Designing a minibinder against an RNA 2',3'-cyclic phosphodiesterase

The surface covered by the binder spans several strands and their neighbouring loops, mixing aromatic and aliphatic side chains with charged ones. It belongs to an RNA 2',3'-cyclic phosphodiesterase from an unclassified Candidatus Omnitrophota organism, and the binder is a helical protein of 66 residues. All structures and binding effects described here are computed, not measured.

Target sequence: MRAFIAVEIDHQAKQKISELILQLKKSNADVKWVTEDQMHFTLKFLGNIDKDKVRGISDSISSVSDNFNSFKIAFSRIGAFPSLNHPAVIWLGIDKGAESLKMLNEKIEAALEKSGFERESREFKPHLTLGRVRSDKNMLGLTKLLKETAFCLRNDVQINKLTLFQSNLSPKGATYSILLQKYLQNI

Starting binder, the first working design: MTERDEKMLRLFARFLAKRYPRLSGEEADELARAIWEFISSPDELIEIFPDFLEFLERNPEYRELR

Predicted complex (target, then binder):
């Protein structure tokens, strides 16, 4: 089975991001926008694993969650690759709590390395993908909205659990199933 | 960067060049590297670009990476 470890965001945060997406959809640009089910932060891809490894992975996740406090994040600005003037991939950055996400990622990497999983060599950069552009349709309208639309949450987003997902990838997209969840500590 | 990662990045750049035909080869390479350094793992490319999976399955170099 194909699996990964992630943190989820709460329903209210997902609704606010969906409202942002609705505003950006007013461009009528040809963008494949993410759904609420795709709104998570991947900490570590485990690749294709045997079902008998799930218990050991669960123990590794617990060793992290038992010793890591819950925390809050805030989303920053909208970004795009290659640029806001020529968007191909549109994303939402993290400002407040980015260091906590990086620390959590490092703890997960260390715990899974002890279980025989190769460490990721690239720097972990917290972000949330909003969509990908499929054509030049209404590109000028899209770039205008990307630059003009402010996204500011009044309330910070609580991060309180680690989730092990099973994924099924296809050319039509990805589907996710929860294999287990472990709660972070309260202060 | 590993040899496996370098091969995957090259395949992704070729995918982007085909997917976005108005990009030059150099622009596709630059875009591929920017996305590669941003993502949390190579598998995230498939999450963002599900059609990249189909491209990989059709490419002989991918068989060596499996």
């Amino acid at each position: 089975m194909r699996a990964f470890i992630a943190v989820e965001i709460d329903h209210q945060a997902k609704q606010k991001i969906s409202e942002l997406i609705l505003q950006l959809k007013k461009s009528n640009a040809d963008v494949k926008w993410v759904t609420e089910d795709q709104m998570h932060f991947t900490l570590k891809f485990l690749g294709n694993i045997d079902k008998d490894k799930v218990r050991g992975i669960s123990d590794s996740i617990s060793s992290v969650s038992d010793n890591f406090n819950s925390f809050k994040i805030a989303f920053s600005r909208i970004g795009a690759f290659p640029s806001l003037n020529h968007p191909a991939v549109i994303w939402l950055g993290i400002d407040k709590g980015a260091e906590s996400l990086k620390m959590l990622n490092e703890k997960i990497e260390a715990a899974l390395e002890k279980s025989g999983f190769e460490r990721e060599s690239r720097e972990f950069k917290p972000h949330l993908t909003l969509g990908r552009v499929r054509s030049d349709k209404n590109m000028l309208g899209l770039t205008k909205l990307l630059k003009e639309t402010a996204f500011c949450l009044r309330n910070d987003v609580q991060i309180n659990k680690l989730t092990l997902f099973q994924s099924n990838l296809s050319p039509k997209g990805a589907t996710y199933s929860i294999l287990l969840q472990k709660y972070l500590q309260n202060i | 960067m590993t040899e496996r990662d370098e091969k995957m990045l090259r395949l992704f750049a070729r995918f982007l060049a085909k997917r976005y035909p108005r990009l030059s080869g150099e622009e596709a390479d630059e875009l591929a590297r920017a996305i590669w350094e941003f993502i949390s793992s190579p598998d995230e490319l498939i999450e963002i670009f599900p059609d990249f999976l189909e491209f990989l399955e059709r490419n002989p170099e991918y068989r060596e990476l499996r």

1. The first round combines R22->W, E27->Q, A34->Q and I46->F. Binder R22 forms a salt bridge with target D136, A34 and I46 touch target F81 and L169 respectively, and E27 has no stable partner. The substitutions are predicted to enhance affinity, and the variant becomes the working design. W22 lies against target S135 and D136, Q34 adds target P82, and F46 adds target R2. Broader packing may outweigh the lost salt bridge.

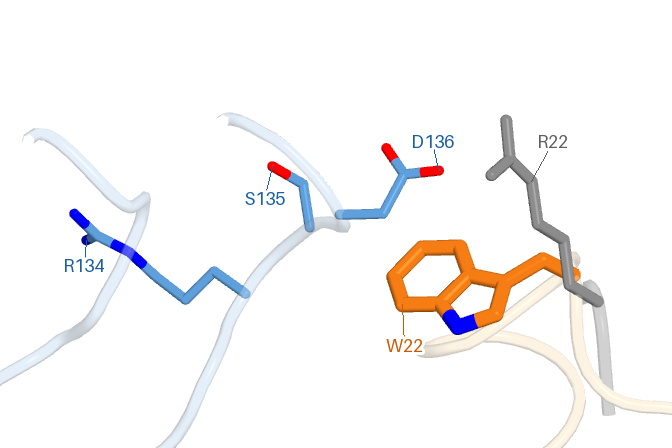
R22->W near target R134, S135 and D136, with the old side chain gray, the new one orange and target residues blue. Dashes in these pictures mark polar contacts in a single prediction; some don't hold up in repeat predictions, and the text doesn't count them.

2. I35->M, D43->W, E44->L and E47->I alter an isoleucine touching target F81 and V89 and three acids beside target F45. Binder D43 also pairs with target R2, and E44 hydrogen-bonds to target H127. Following these mutations, predicted binding is reduced, and they are dropped. Both polar links disappear and L44 has no steady contact, suggesting that this patch needs more than hydrophobic bulk.

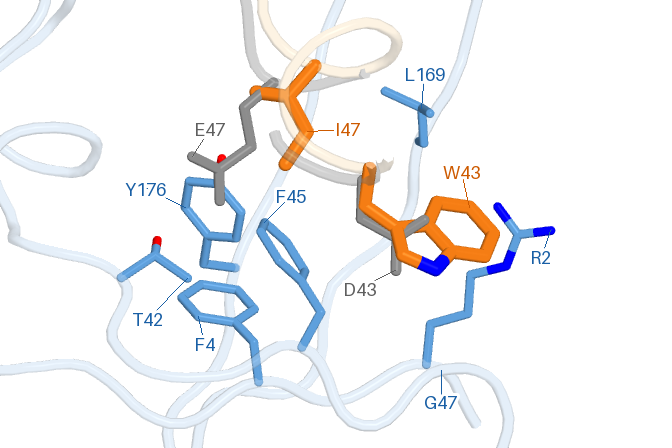
E47->I and D43->W near target R2, F45 and Y176.

3. I39->V shortens a loop residue that grazes target R122, E123 and H127, while D43->E lengthens the acid paired with target R2. The pair is annotated as affinity-enhancing in the model and is carried forward. E43 keeps the salt bridge and V39 remains peripheral, so the contacts do not explain the gain.

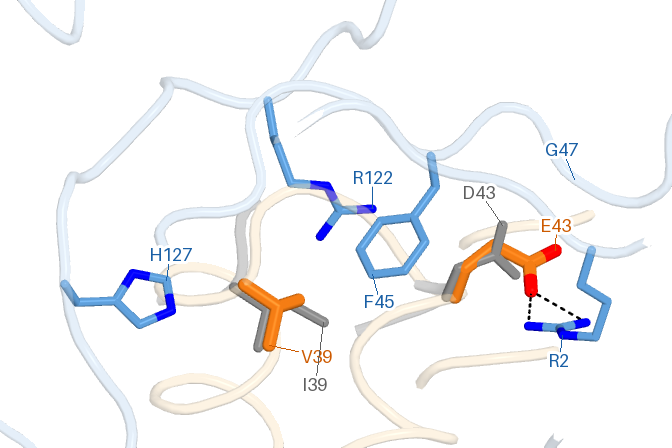
D43->E and I39->V near target R2, F45, R122 and H127.

4. Y20->I, W36->D, F38->Y and E44->Y come together. Binder Y20 hydrogen-bonds to the backbone of target V133, W36 rests against target R122, F38 meets target F81, W91 and H127, and E44 bonds to that histidine. In prediction, the variant looks like a far worse binder than the working design and is discarded. D36 gains a salt bridge with target R122, but I20 and Y44 lose their hydrogen bonds and Y38 loses target W91. Several losses probably add up.

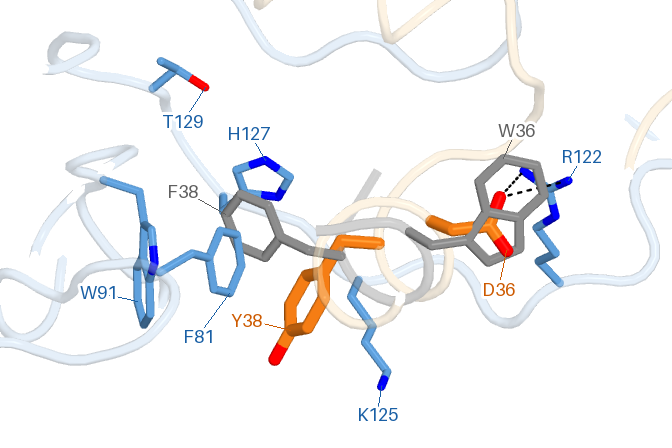
F38->Y and W36->D near target F81, W91, R122 and H127.

5. I35->G removes a helix side chain touching target V89, and S41->L enlarges a loop residue beside target F45. So edited, the binder is expected to bind much less strongly, and neither mutation is kept. The model cannot place it reliably, leaving new contacts unknown. Glycine may loosen the helix, or leucine may crowd the loop.

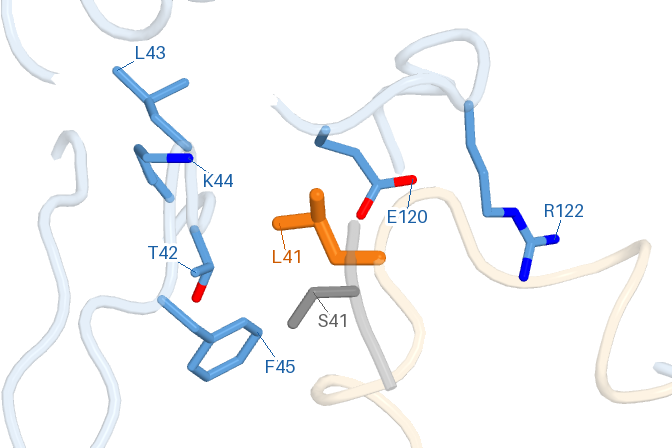
S41->L near target T42, F45 and E120.

6. This round tries W22->R, Q34->E, S41->D and F49->W. Binder W22 covers target S135 and D136, Q34 bonds to the backbone of target P82, S41 touches target F45, and F49 meets target V89 and R132. The substitutions sharply reduce predicted affinity and are rejected. R22 restores the original salt bridge, but E34 loses its hydrogen bond and D41 sits near target E120, where like charges may repel.

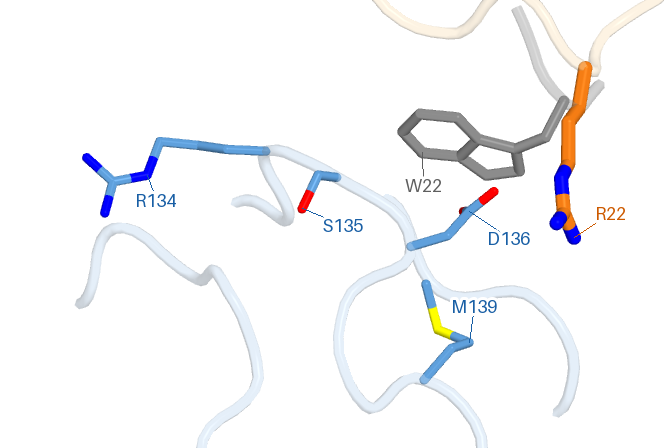
W22->R near target S135, D136 and M139.

7. W36->D and F38->T replace two aromatics of the second helix, one against target R122 and the other against target F81, W91 and H127. Following the change, modelled binding falls steeply, so the working design stands. T38 keeps only target F81, and D36 again pairs with target R122. That salt bridge may be a poor exchange for tryptophan packing, although W36->D is not tested alone.

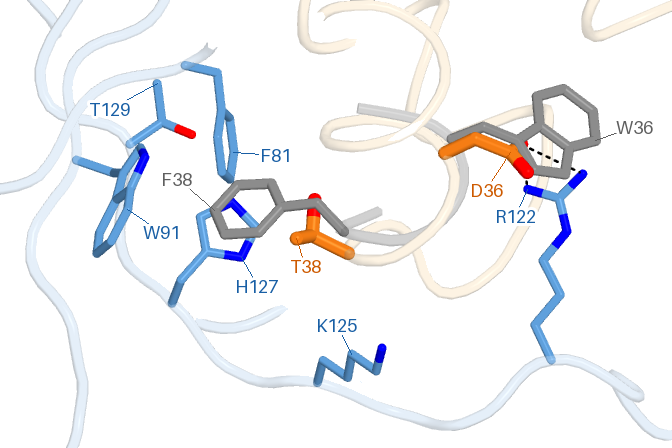
F38->T and W36->D near target F81, W91, R122 and H127.

8. E37->A trims a residue that brushes target E123 and K125, and F38->G removes the neighbouring ring from target F81, W91 and H127. The computed annotation is strongly affinity-reducing, and the pair is set aside. A37 gains a backbone hydrogen bond to target K125, but G38 makes only glancing contact and binder E43 loses its salt bridge. Lost packing and a more flexible helix could both contribute.

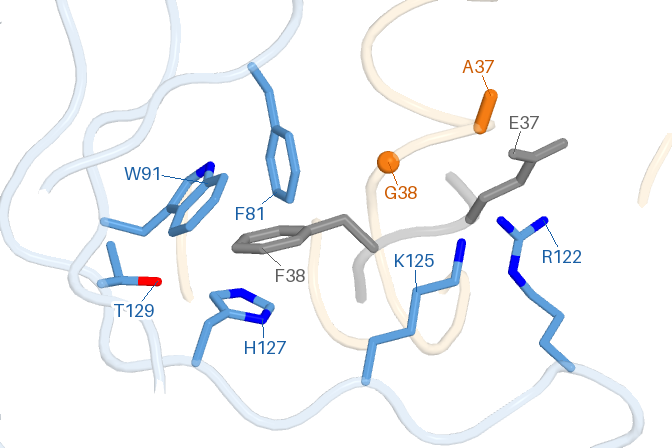
F38->G and E37->A near target F81, W91 and K125.

9. S41->M and E43->W enlarge two residues beside target F45, the second of which pairs with target R2. The variant looks like a much poorer binder in the model and is not retained. M41 reaches target T42 and K44, and W43 reaches target L169, but the salt bridge goes and binder E44 and E47 lose contact with target F45. The added bulk seems to displace useful neighbours.

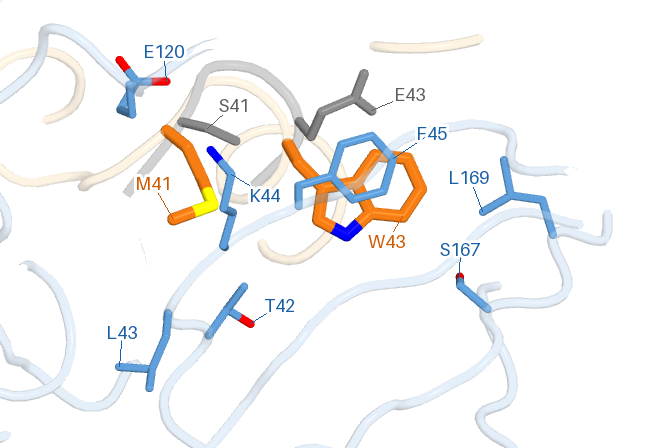
E43->W and S41->M near target T42, K44, F45 and L169.

10. Y20->F removes the hydroxyl from a ring that touches target A88 and V133 and bonds to the latter's backbone. It comes with E37->V, at the margin of target E123 and K125. With these mutations the binder is predicted to bind less strongly, and they are dropped. F20 keeps the packing without the hydrogen bond, while V37 stays marginal. The missing bond or valine's poor helix propensity could be responsible.

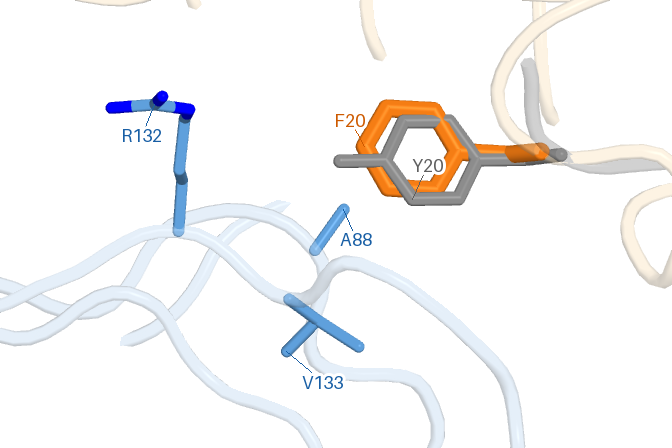
Y20->F near target A88, R132 and V133.

11. L23->F and E30->R change a loop residue and a helix residue, neither with a lasting target contact. The substitutions enhance predicted affinity and join the working design. F23 settles against target P82, H86 and A88, while R30 remains unengaged. The ring is the likelier contributor, since aromatics stack well against proline and histidine, but its effect is not isolated.

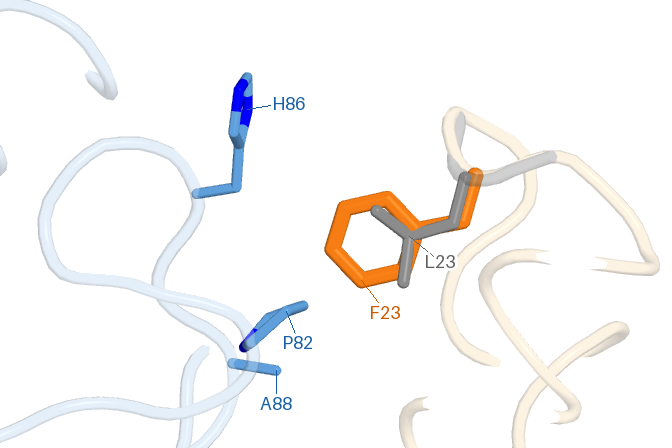
L23->F near target P82, H86 and A88.

12. Y20->H and E44->D alter the binder's hydrogen-bonding partners for target V133 and H127, respectively. Following these mutations, computed binding is greatly reduced, and the working design is unchanged. H20 only skims target A88 and V133, and D44 touches target F45 without bonding to the histidine. Both replacements are polar but shorter, so reach probably matters.

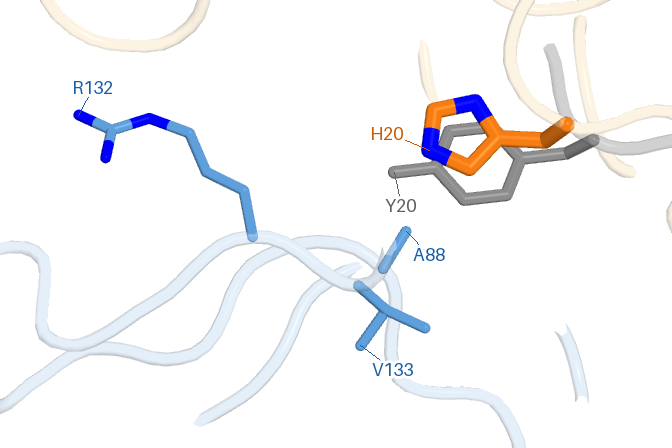
Y20->H near target A88, R132 and V133.

13. L31->G, F38->S, E47->D and I48->L are made together. Binder L31 touches target F81, P82 and A88, and F38 meets target F81, W91 and H127. Binder E47 links to target R2 and Y176, and the I48 backbone bonds to target R132. The set is annotated as affinity-enhancing by prediction and is adopted. G31 and S38 give up packing, but L48 now meets target F81, V89 and H127. D47 loses its salt bridge, keeps target Y176 and adds a backbone bond to target R132. Leucine may compensate for the missing ring, which would explain why shrinking position 38 is tolerated here.

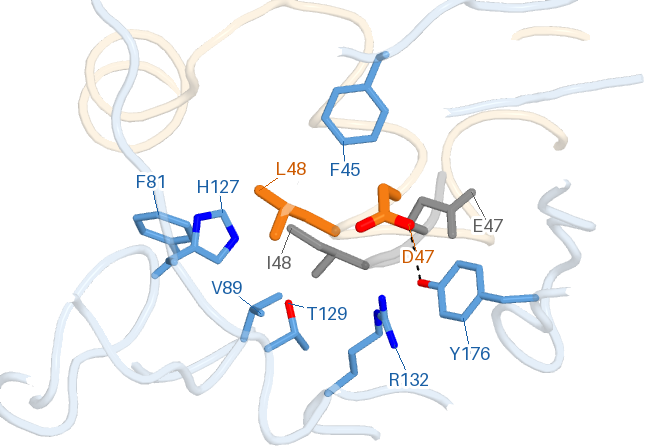
E47->D and I48->L near target F81, V89, H127, R132 and Y176.

14. F23->Y and Q34->M change binder residues near target P82. They accompany S40->D and E44->K, which replace the hydrogen-bonding partners of target K125 and H127. The modelled variant looks far weaker than the working design and is discarded. Y23 bonds to the backbone of target P87 and M34 gains target F81, but D40 and K44 shift toward target T42. Losing their earlier bonds plausibly outweighs these gains.

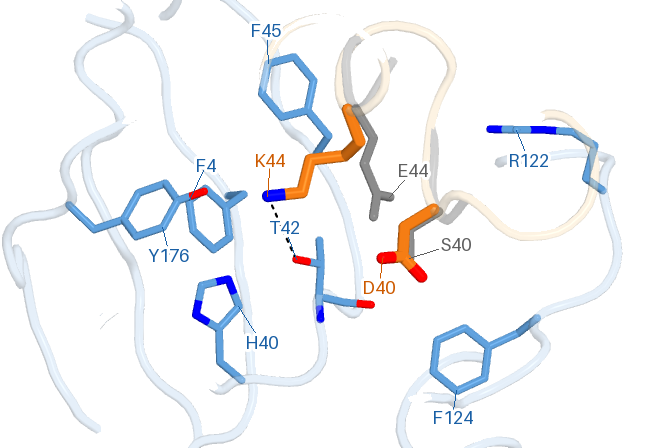
S40->D and E44->K near target T42, F45 and R122, with the old binder laid onto the new pose.

15. E37->W changes a residue whose backbone bonds to target K125, and E44->R reverses the charge beside target H127. Thus modified, the binder is expected to bind less strongly, and the pair is rejected. W37 adds target R122, while R44 pairs with target E120 and bonds to the backbone of target T42 and L43. These gains apparently fail to repay the broken links to target H127 and R2.

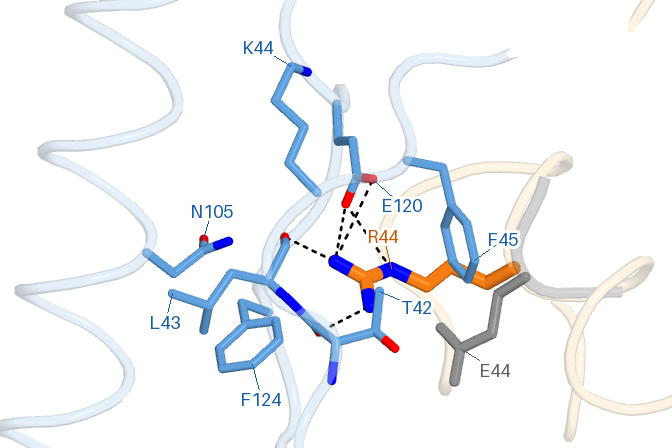
E44->R near target T42, L43, E120 and F124.

16. Q27->Y replaces a residue hydrogen-bonded to target H86, and G31->L restores a side chain where glycine scarcely reaches target P82. The substitutions reduce predicted affinity and are not kept. Y27 touches target P82 and H86 without the hydrogen bond, L31 regains target F81 and A88, and binder I35 loses target P82. The lost bond or local crowding may be the cause.

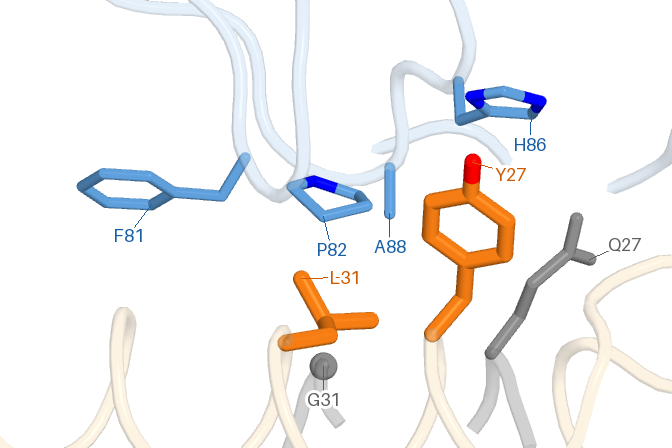
Q27->Y and G31->L near target F81, P82, H86 and A88.

The best design is that of round 13, which also carries the mutations of rounds 1, 3 and 11. It has a confidently modelled interface and is predicted to bind far better than the starting binder.

Final binder: MTERDEKMLRLFARFLAKRYPWFSGEQADRGARQIWESVSSPEELFDLFPDFLEFLERNPEYRELR

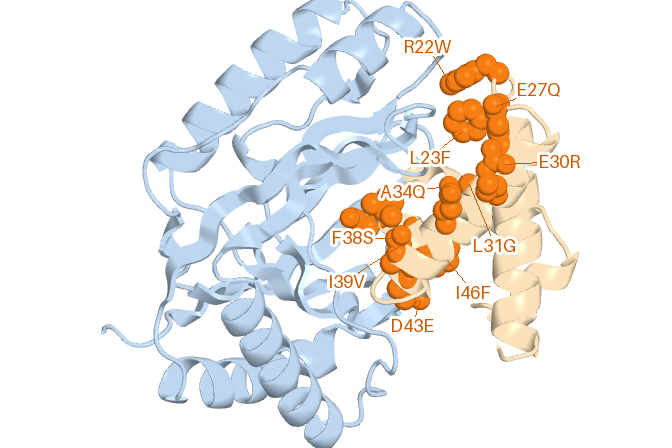
The final complex, with the target pale blue, the binder pale orange and side chains that differ from the start as orange spheres.

The predictions favor a hydrophobic centre with well-placed polar links around it, although combined mutations leave individual contributions uncertain. Binder I35 and L48 cover target F81, with L48 also reaching target V89 and H127. Aromatics suit binder positions 22, 23 and 36, against target D136, P82 and R122 respectively, and tyrosine is preferred at 20. Acids suit binder positions 43, 44 and 47, linking to target R2, H127 and Y176, while binder Q27 bonds to target H86.

The predictions disfavor replacing binder E44, putting tryptophan at 43, or exchanging S41 for a bulky or acidic residue. Small residues at binder positions 31 and 38 succeed only in the combination that includes D47 and L48. A new salt bridge or extra packing seems a poor trade when it displaces these established contacts.